Q: An exposed phenylalanine sits amid the site a nanobody is meant to cover on the bacterial molybdopterin synthase sulfur carrier subunit. How does the binder meet it?

The target sequence is: MTLAMLYFAWVRETIGTGAETVDPPVDVATVAQLIDWLSDRSPAHAEALADRGRLRAAVDQRFVPLDATIDGAREVAIFPPVTGG

The starting nanobody is: QVQLQESGGGLVQAGGSLRLSCTTSGFISSIKGVSWFRQAPGEEREFVGAIDRSDGSTDYADSVKGRFTISRDNAKNTFYLQMNSLKTEDTAVYYCAALVLLFLDRRDPEWYLYWGQGTQVTVSS

Predicted structure:
């Protein structure tokens, strides 16, 4: 399954890119499982994605909890909690 | 992916006007809005203003309110920054950036992935 990943803020800085295309296996079905799978891509991914409490997600531009499905998704964004603006 | 390109920068005397353009291309259906930022030498990027692509609502930094106006032409996939009553402190490189998630803080540059290359605006006294 081809999936566009977007990363924002310190997640982007830590991973070293704001966007990448990945192809997770079919048994990766939720955002949390995707984060686990992504953590094995590099030490930078592992560092950026280590603490779920510091992460939020959107699937196809909709804000979702980390247990949300990614089935049929084209795009997943991972970013820290938004602080006021 | 989304691409943005600014144009229209240049040299203008204080009190003058200039209009910048931001043309968007690529996967433009993902663009929820455009924000303008500027950066003077030795400074961080500063929010100038933003426009929602769908309803045209705008937001401006206090330093430019009443002098700058953001507009859009959806048929041309282009956004504009009209700058009037320019001051020497408006001298900067101006960037447009695509907002792809509406619930993020549009005033903070860390929430933008897609930026134009920038266009220089120089206001002489």
């Amino acid at each position: 399954m081809t999936l566009a990943m977007l990363y924002f803020a310190w997640v982007r800085e830590t991973i070293g890119t704001g966007a990448e295309t990945v192809d997770p296996p079919v048994d990766v079905a939720t955002v949390a499982q995707l984060i686990d799978w992504l953590s094995d891509r590099s030490p930078a991914h592992a560092e950026a994605l280590a603490d779920r409490g510091r992460l939020r997600a959107a699937v196809d531009q909709r804000f979702v909890p980390l247990d949300a499905t990614i089935d049929g998704a084209r795009e997943v964004a991972i970013f820290p909690p938004v602080t006021g603006g | 992916q989304v691409q943005l390109q600014e144009s229209g920068g240049g040299l203008v005397q204080a009190g003058g006007s200039l209009r910048l353009s931001c043309t968007t291309s690529g996967f433009i259906s993902s663009i929820k809005g455009v924000s303008w930022f500027r950066q003077a030498p030795g400074e961080e990027r500063e929010f100038v203003g933003a426009i929602d692509r769908s309803d045209g609502s705008t937001d401006y930094a206090d330093s430019v309110k009443g002098r700058f106006t953001i507009s859009r032409d959806n048929a041309k996939n282009t956004f504009y920054l009209q700058m009037n009553s320019l001051k020497t402190e408006d001298t900067a490189v101006y960037y447009c950036a695509a907002l792809v998630l509406l619930f993020l803080d549009r005033r903070d540059p860390e929430w933008y992935l897609y930026w134009g290359q920038g266009t220089q605006v120089t206001v002489s006294s």

A: Every structure and outcome here is computed, and none is measured at the bench. Numbering is sequential along each chain, with no antibody scheme.

That ring, target Phe8, is surrounded by Leu101, Leu104, Trp111 and Leu113 from CDR3, the nanobody's third binding loop. Target Phe63 and Phe79 extend the nonpolar surface, while target Gln61 and Arg12 form hydrogen bonds with the binder's backbone. Each mutant is built on the best design so far, the incumbent, and compared with it.

Q: What happens with the binder edits L101M and L113W?

A: The mutant comes out behind in the prediction. Binder Leu101 rests against target Phe8, Ala58 and Gln61, and Leu113 against target Leu6, Phe8, Arg12 and Gly18. Longer or bulkier replacements may fit poorly, but the mutant has no reliable placement from which to read new contacts.

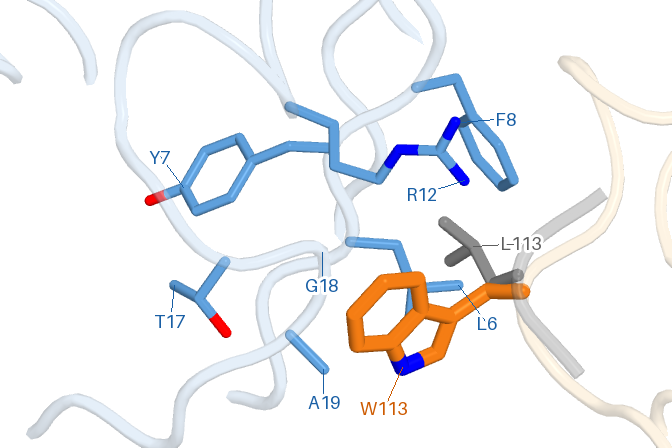
Binder edit L113W near Leu6, Phe8 and Arg12, with the old side chain gray, the new one orange and these target residues blue. Throughout, dashed lines are the polar contacts of just the one model drawn; some don't hold up in repeat predictions, and the text doesn't count them.

Q: And D105Y with L113T?

A: They are predicted to weaken binding. Binder Asp105 only grazes target Val82 and Thr83, while threonine at 113 would offer target Phe8 less nonpolar surface than leucine does. With the modelled complex uncertain, either edit could be responsible.

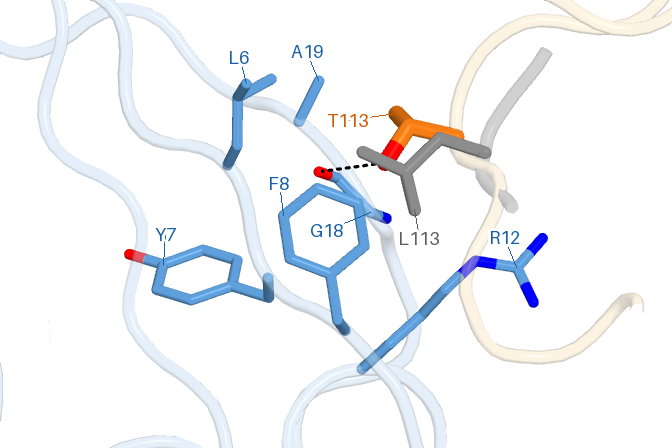
L113T beside target Leu6, Phe8 and Gly18.

Q: What does W111E do alone?

A: It is predicted to destabilize the complex. Binder Trp111 spreads across target Phe8, Ala9, Phe79, Pro80 and Val82. Where the glutamate would sit is unclear, but replacing a broad ring with a charge probably leaves this greasy patch poorly covered.

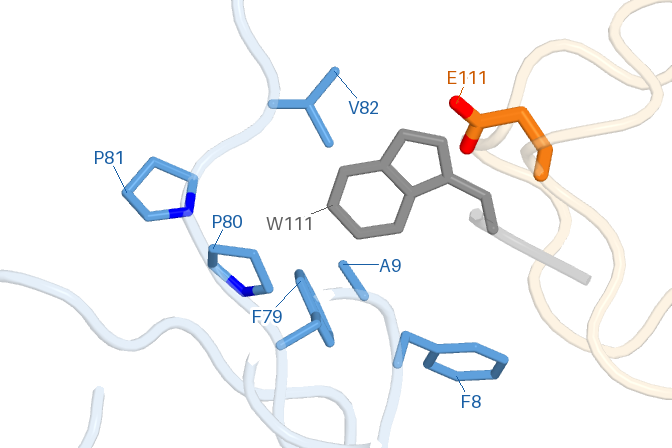
W111E among target Phe8, Phe79, Pro80 and Val82.

Q: How about L101K with W111N?

A: This pair falls behind in the prediction, with no dependable pose. Both original side chains touch target Phe8, and lysine and asparagine would presumably pay a price for shedding water against that ring.

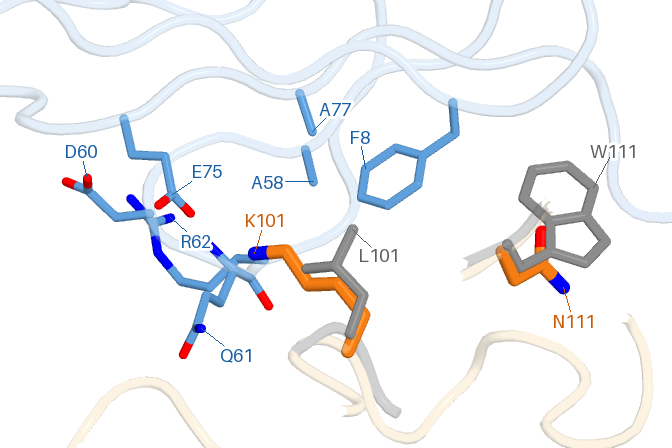
L101K and W111N laid onto the incumbent's pose, with target Phe8, Ala58 and Gln61.

Q: Suppose the edits are L101V and F103I?

A: Binding is predicted to weaken. Binder Phe103 lies against target Phe63 and Phe79, and isoleucine gives up its aromatic ring, while valine shortens the reach of 101. Shape may matter as well as greasiness, though the new contacts are unresolved.

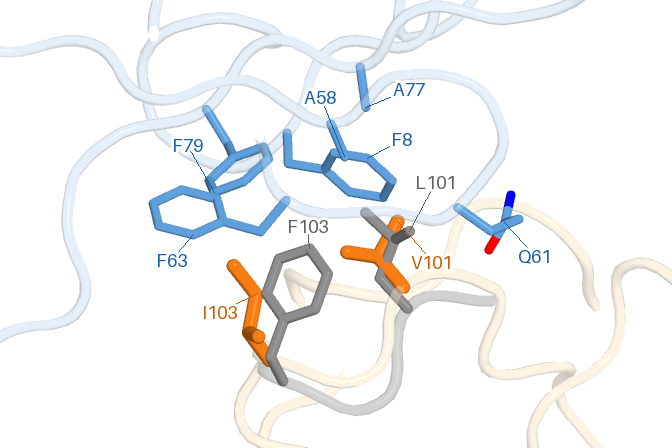
L101V and F103I near target Phe8, Phe63 and Phe79.

Q: What comes of Y112R and L113M?

A: The prediction puts them behind. Binder Tyr112 bonds to target Arg12 through its backbone, which arginine could also do, though it adds positive charge nearby. Methionine makes 113 more flexible. No trustworthy arrangement emerges to distinguish these effects.

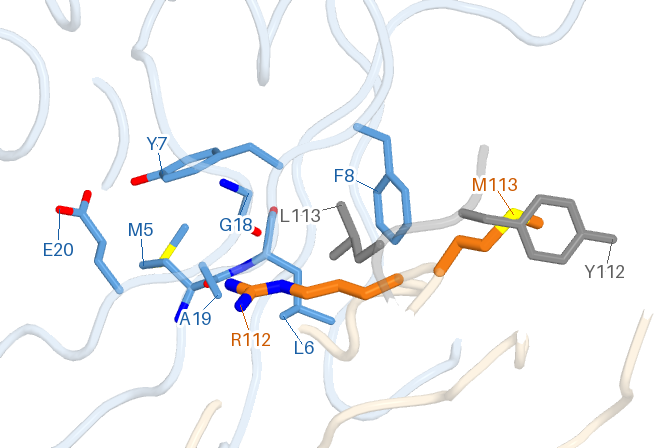
Y112R and L113M overlaid on the incumbent's pose, near target Leu6, Phe8 and Gly18.

Q: And E110T together with L113K?

A: That combination is predicted to destabilize the complex. Binder Glu110 touches target Ala9, and its backbone bonds to target Arg12. Lysine at 113 would bring a positive charge toward that arginine and its nonpolar neighbours, a plausible mismatch that the uncertain pose cannot confirm.

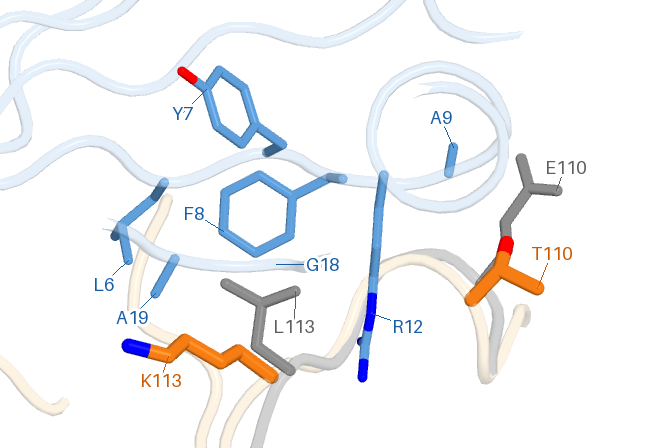
E110T and L113K with target Phe8, Ala9 and Arg12.

Q: What about I28T and V34M, in CDR1?

A: This mutant also comes out behind in the prediction and cannot be placed reliably. Neither original residue has a steady target contact, so contacts do not explain it. The starting pose may be easily unsettled, which argues for caution in interpreting the other losses.

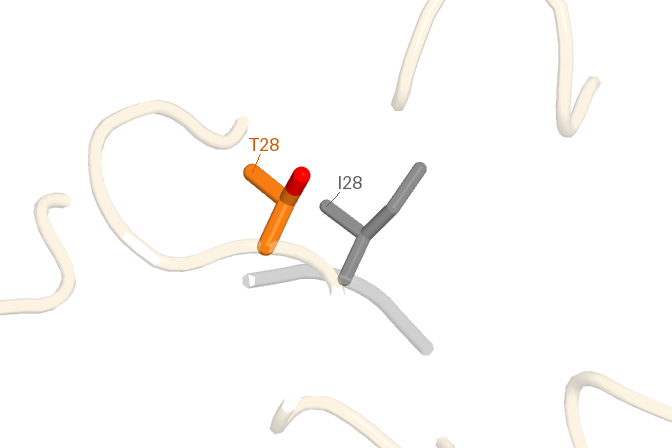
I28T, with no target residue close enough to draw.

Q: How do L101F and Y112D fare?

A: They are predicted to weaken binding. Phenylalanine could crowd the leucine's place beside target Phe8 and Ala58, and aspartate could disturb the backbone that meets target Arg12. Both ideas are guesses without a settled structure.

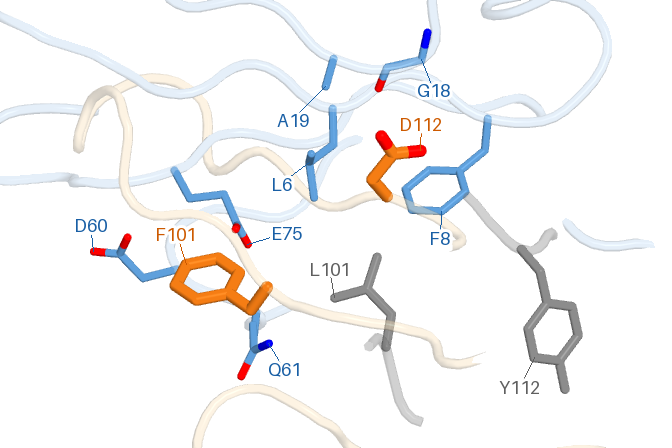
L101F and Y112D set onto the incumbent's pose, near target Leu6, Phe8 and Gln61.

Q: And S30H with V100S?

A: The complex is predicted to be destabilized. Binder Ser30 and Val100 both make backbone hydrogen bonds to target Gln61. New side chains could keep such bonds in principle, so altered loop shape is one possibility, but the mutant's position is in doubt.

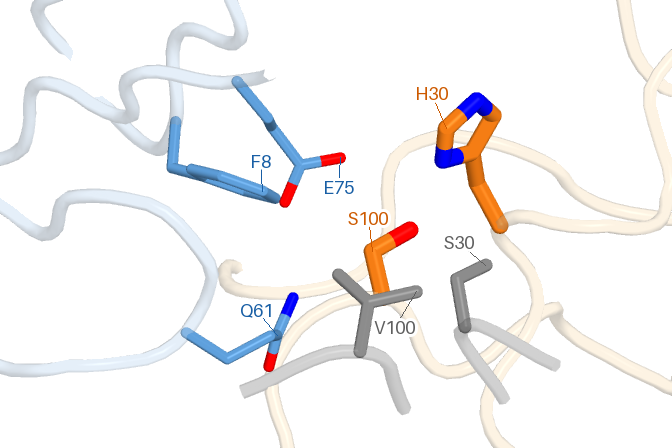
S30H and V100S around target Gln61, with Phe8 and Glu75.

Q: What follows from L101D and E110Q?

A: They leave the mutant behind in the prediction, without a credible pose, and the starting design remains the incumbent. Aspartate seems a poor substitute for leucine against target Phe8, and glutamine removes a negative charge near target Arg12.

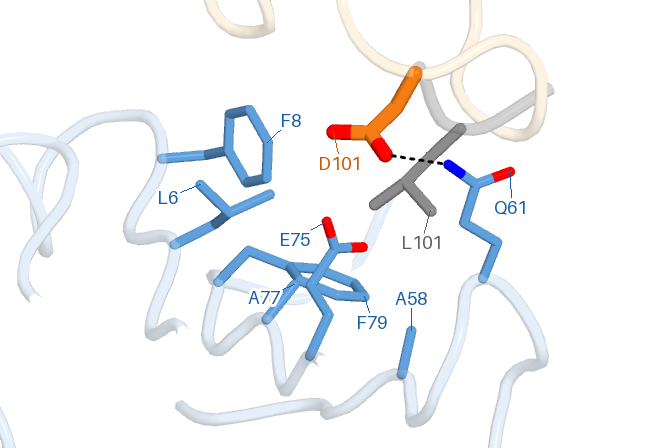
L101D facing target Phe8, Ala58 and Gln61.

Q: What about D52E and E110D?

A: This mutant comes out ahead in the prediction and becomes the incumbent, carrying both edits forward. Binder Asp110 keeps the contact with target Ala9 and the backbone bond to target Arg12, and adds a salt bridge to that arginine. The shorter acid may position its charge better, although it lies near the like charge of target Glu13, and binder Leu113 loses contact with Arg12. Position 52, in CDR2, has no steady contact before or after, but an indirect contribution remains possible.

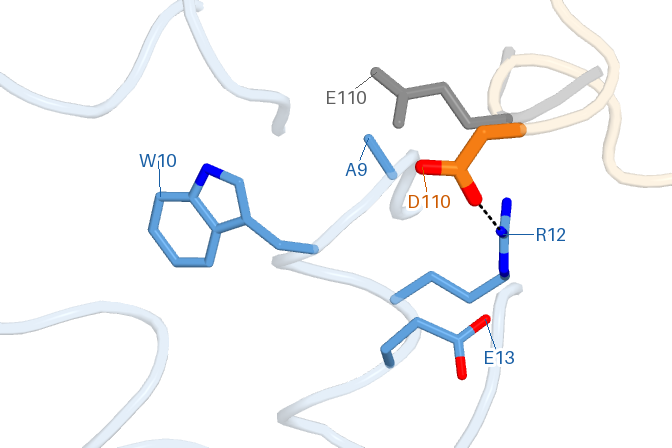
E110D beside target Ala9, Arg12 and Glu13.

Q: From there, what do D110F and L113F do?

A: They are predicted to weaken binding greatly, and no reliable pose remains. Phenylalanine at 110 cannot form the salt bridge to target Arg12, and a ring at 113 may be too large for the space beside target Leu6, Phe8 and Gly18.

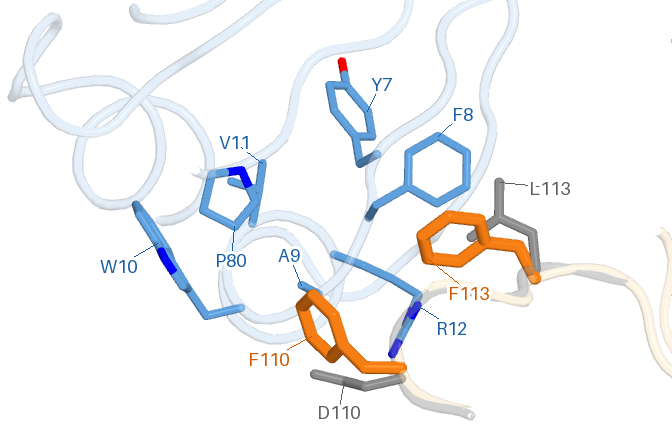
D110F and L113F laid onto the incumbent's pose, with target Phe8, Ala9 and Arg12.

Q: And L99I with L113I?

A: Together they are predicted to stabilize the complex, so both join the incumbent. Binder Ile113 touches target Leu6, Phe8 and Gly18 just as leucine does, and position 99 has no steady contact in either form. The backbone bond from binder Tyr112 to target Arg12, seen in the starting design, reappears. Isoleucine branches closer to the backbone and may steady the loop, but neither edit can be credited alone.

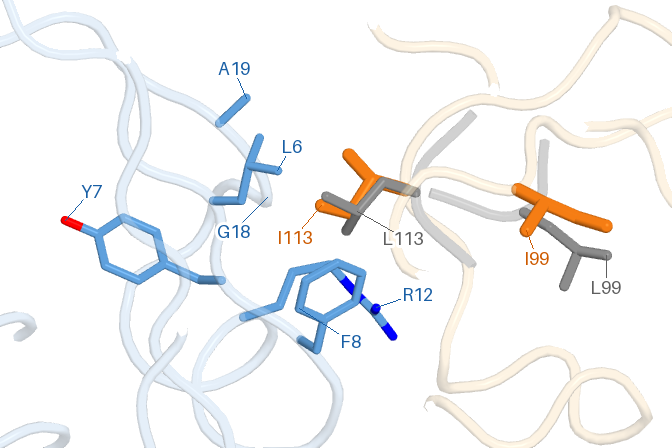
L99I and L113I, with target Leu6, Phe8 and Gly18.

Q: How does L104M with D110Y compare?

A: It comes out far behind in the prediction. Binder Leu104 nestles against target Phe8 and Phe79, while Asp110 holds its salt bridge and now a backbone hydrogen bond to target Ala9. Losing the charge and altering the packing could both hurt, though the mutant's contacts cannot be established.

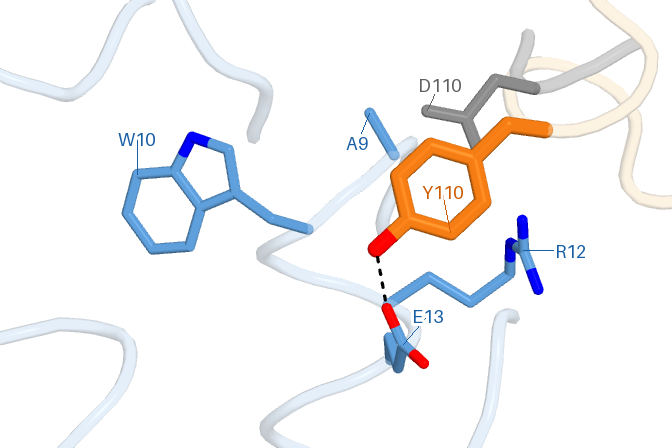
D110Y near target Ala9, Trp10, Arg12 and Glu13.

Q: What does D105P do by itself?

A: It is predicted to strengthen binding and is carried forward. Where the binder's aspartate only brushes target Val82, proline settles against it. A nonpolar ring suits valine, and proline's restricted backbone may also help hold CDR3 in shape. Whichever matters more, the gain belongs to this edit.

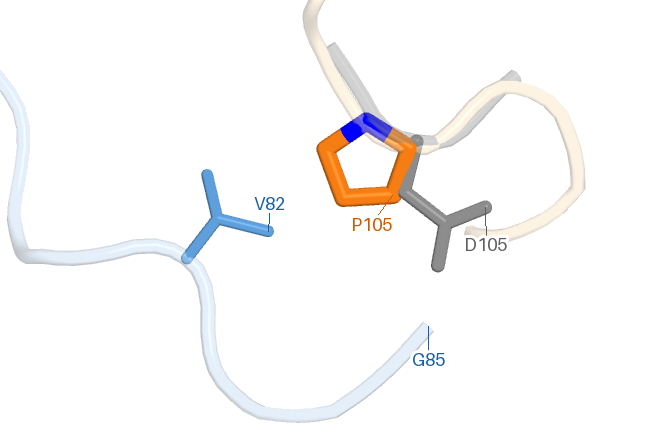
D105P next to target Val82 and Gly85.

Q: And V100A?

A: The prediction is about level, so the incumbent keeps valine. Alanine preserves the backbone bond to target Gln61 but gives up valine's contact with target Phe8, and binder Leu101 loses touch with target Ala58. Those two contacts appear to contribute little here.

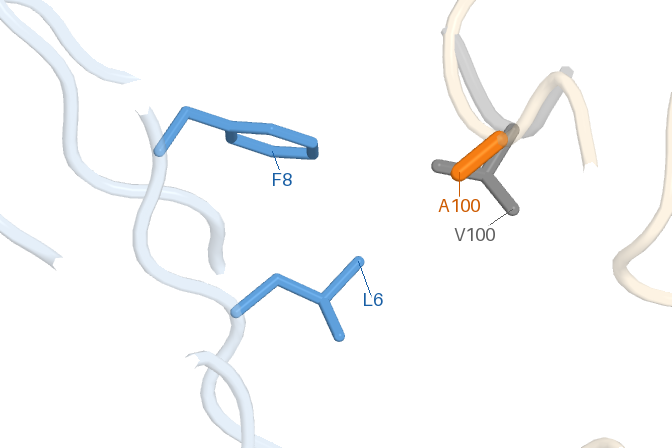
V100A near target Leu6 and Phe8.

Q: What about K32Y and D110W?

A: They are predicted to destabilize the complex. Binder Tyr32 leans on target Gln61 in place of lysine's hydrogen bond. Binder Trp110 touches target Ala9, Trp10 and Glu13, hydrogen bonds to Glu13 and keeps the backbone bond to Arg12, but lacks the salt bridge and the backbone bond to Ala9.

Elsewhere, binder Ile113 gains contact with target Arg12, while binder Ser30 and Tyr112 lose their backbone bonds and Leu101 leaves target Ala58. The added packing apparently fails to repay these losses.

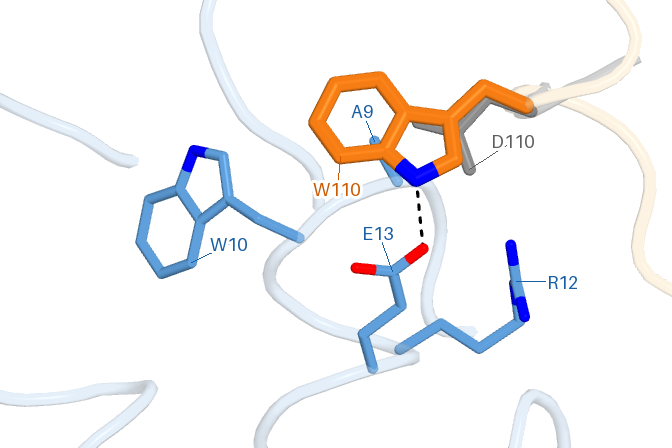
D110W alongside target Ala9, Trp10, Arg12 and Glu13.

Q: Which design is best overall?

A: The incumbent carrying D52E, L99I, D105P, E110D and L113I, which comes out far ahead of the start in the prediction and has a confidently modelled interface.

Its sequence is: QVQLQESGGGLVQAGGSLRLSCTTSGFISSIKGVSWFRQAPGEEREFVGAIERSDGSTDYADSVKGRFTISRDNAKNTFYLQMNSLKTEDTAVYYCAAIVLLFLPRRDPDWYIYWGQGTQVTVSS

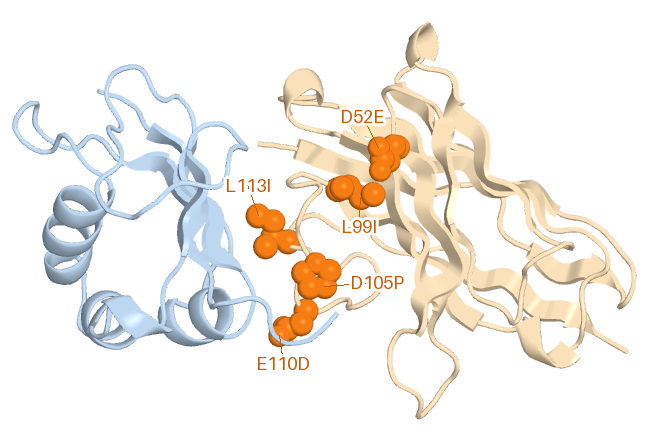
The whole final complex, with the target pale blue, the binder pale orange and side chains that differ from the start as orange spheres.

Q: So what does this target want from a binder?

A: The predictions favor a nonpolar CDR3 face over target Phe8, Phe63 and Phe79, with leucines at binder positions 101 and 104 and aromatic rings at 103 and 111. At its edges, they favor proline at 105 against target Val82 and a branched aliphatic residue at 113 against target Leu6 and Phe8.

They also favor polar anchors: a short acid at 110 for target Arg12, and hydrogen bonds to target Gln61 from binder Lys32 and the backbone at 30 and 100, where either valine or alanine serves.

The changes to avoid, by these predictions, are an acid in place of Trp111, polar or bulky residues at 101 and 113, and aromatic rings at 110. Only the first is isolated by a single edit, so the others are more tentative.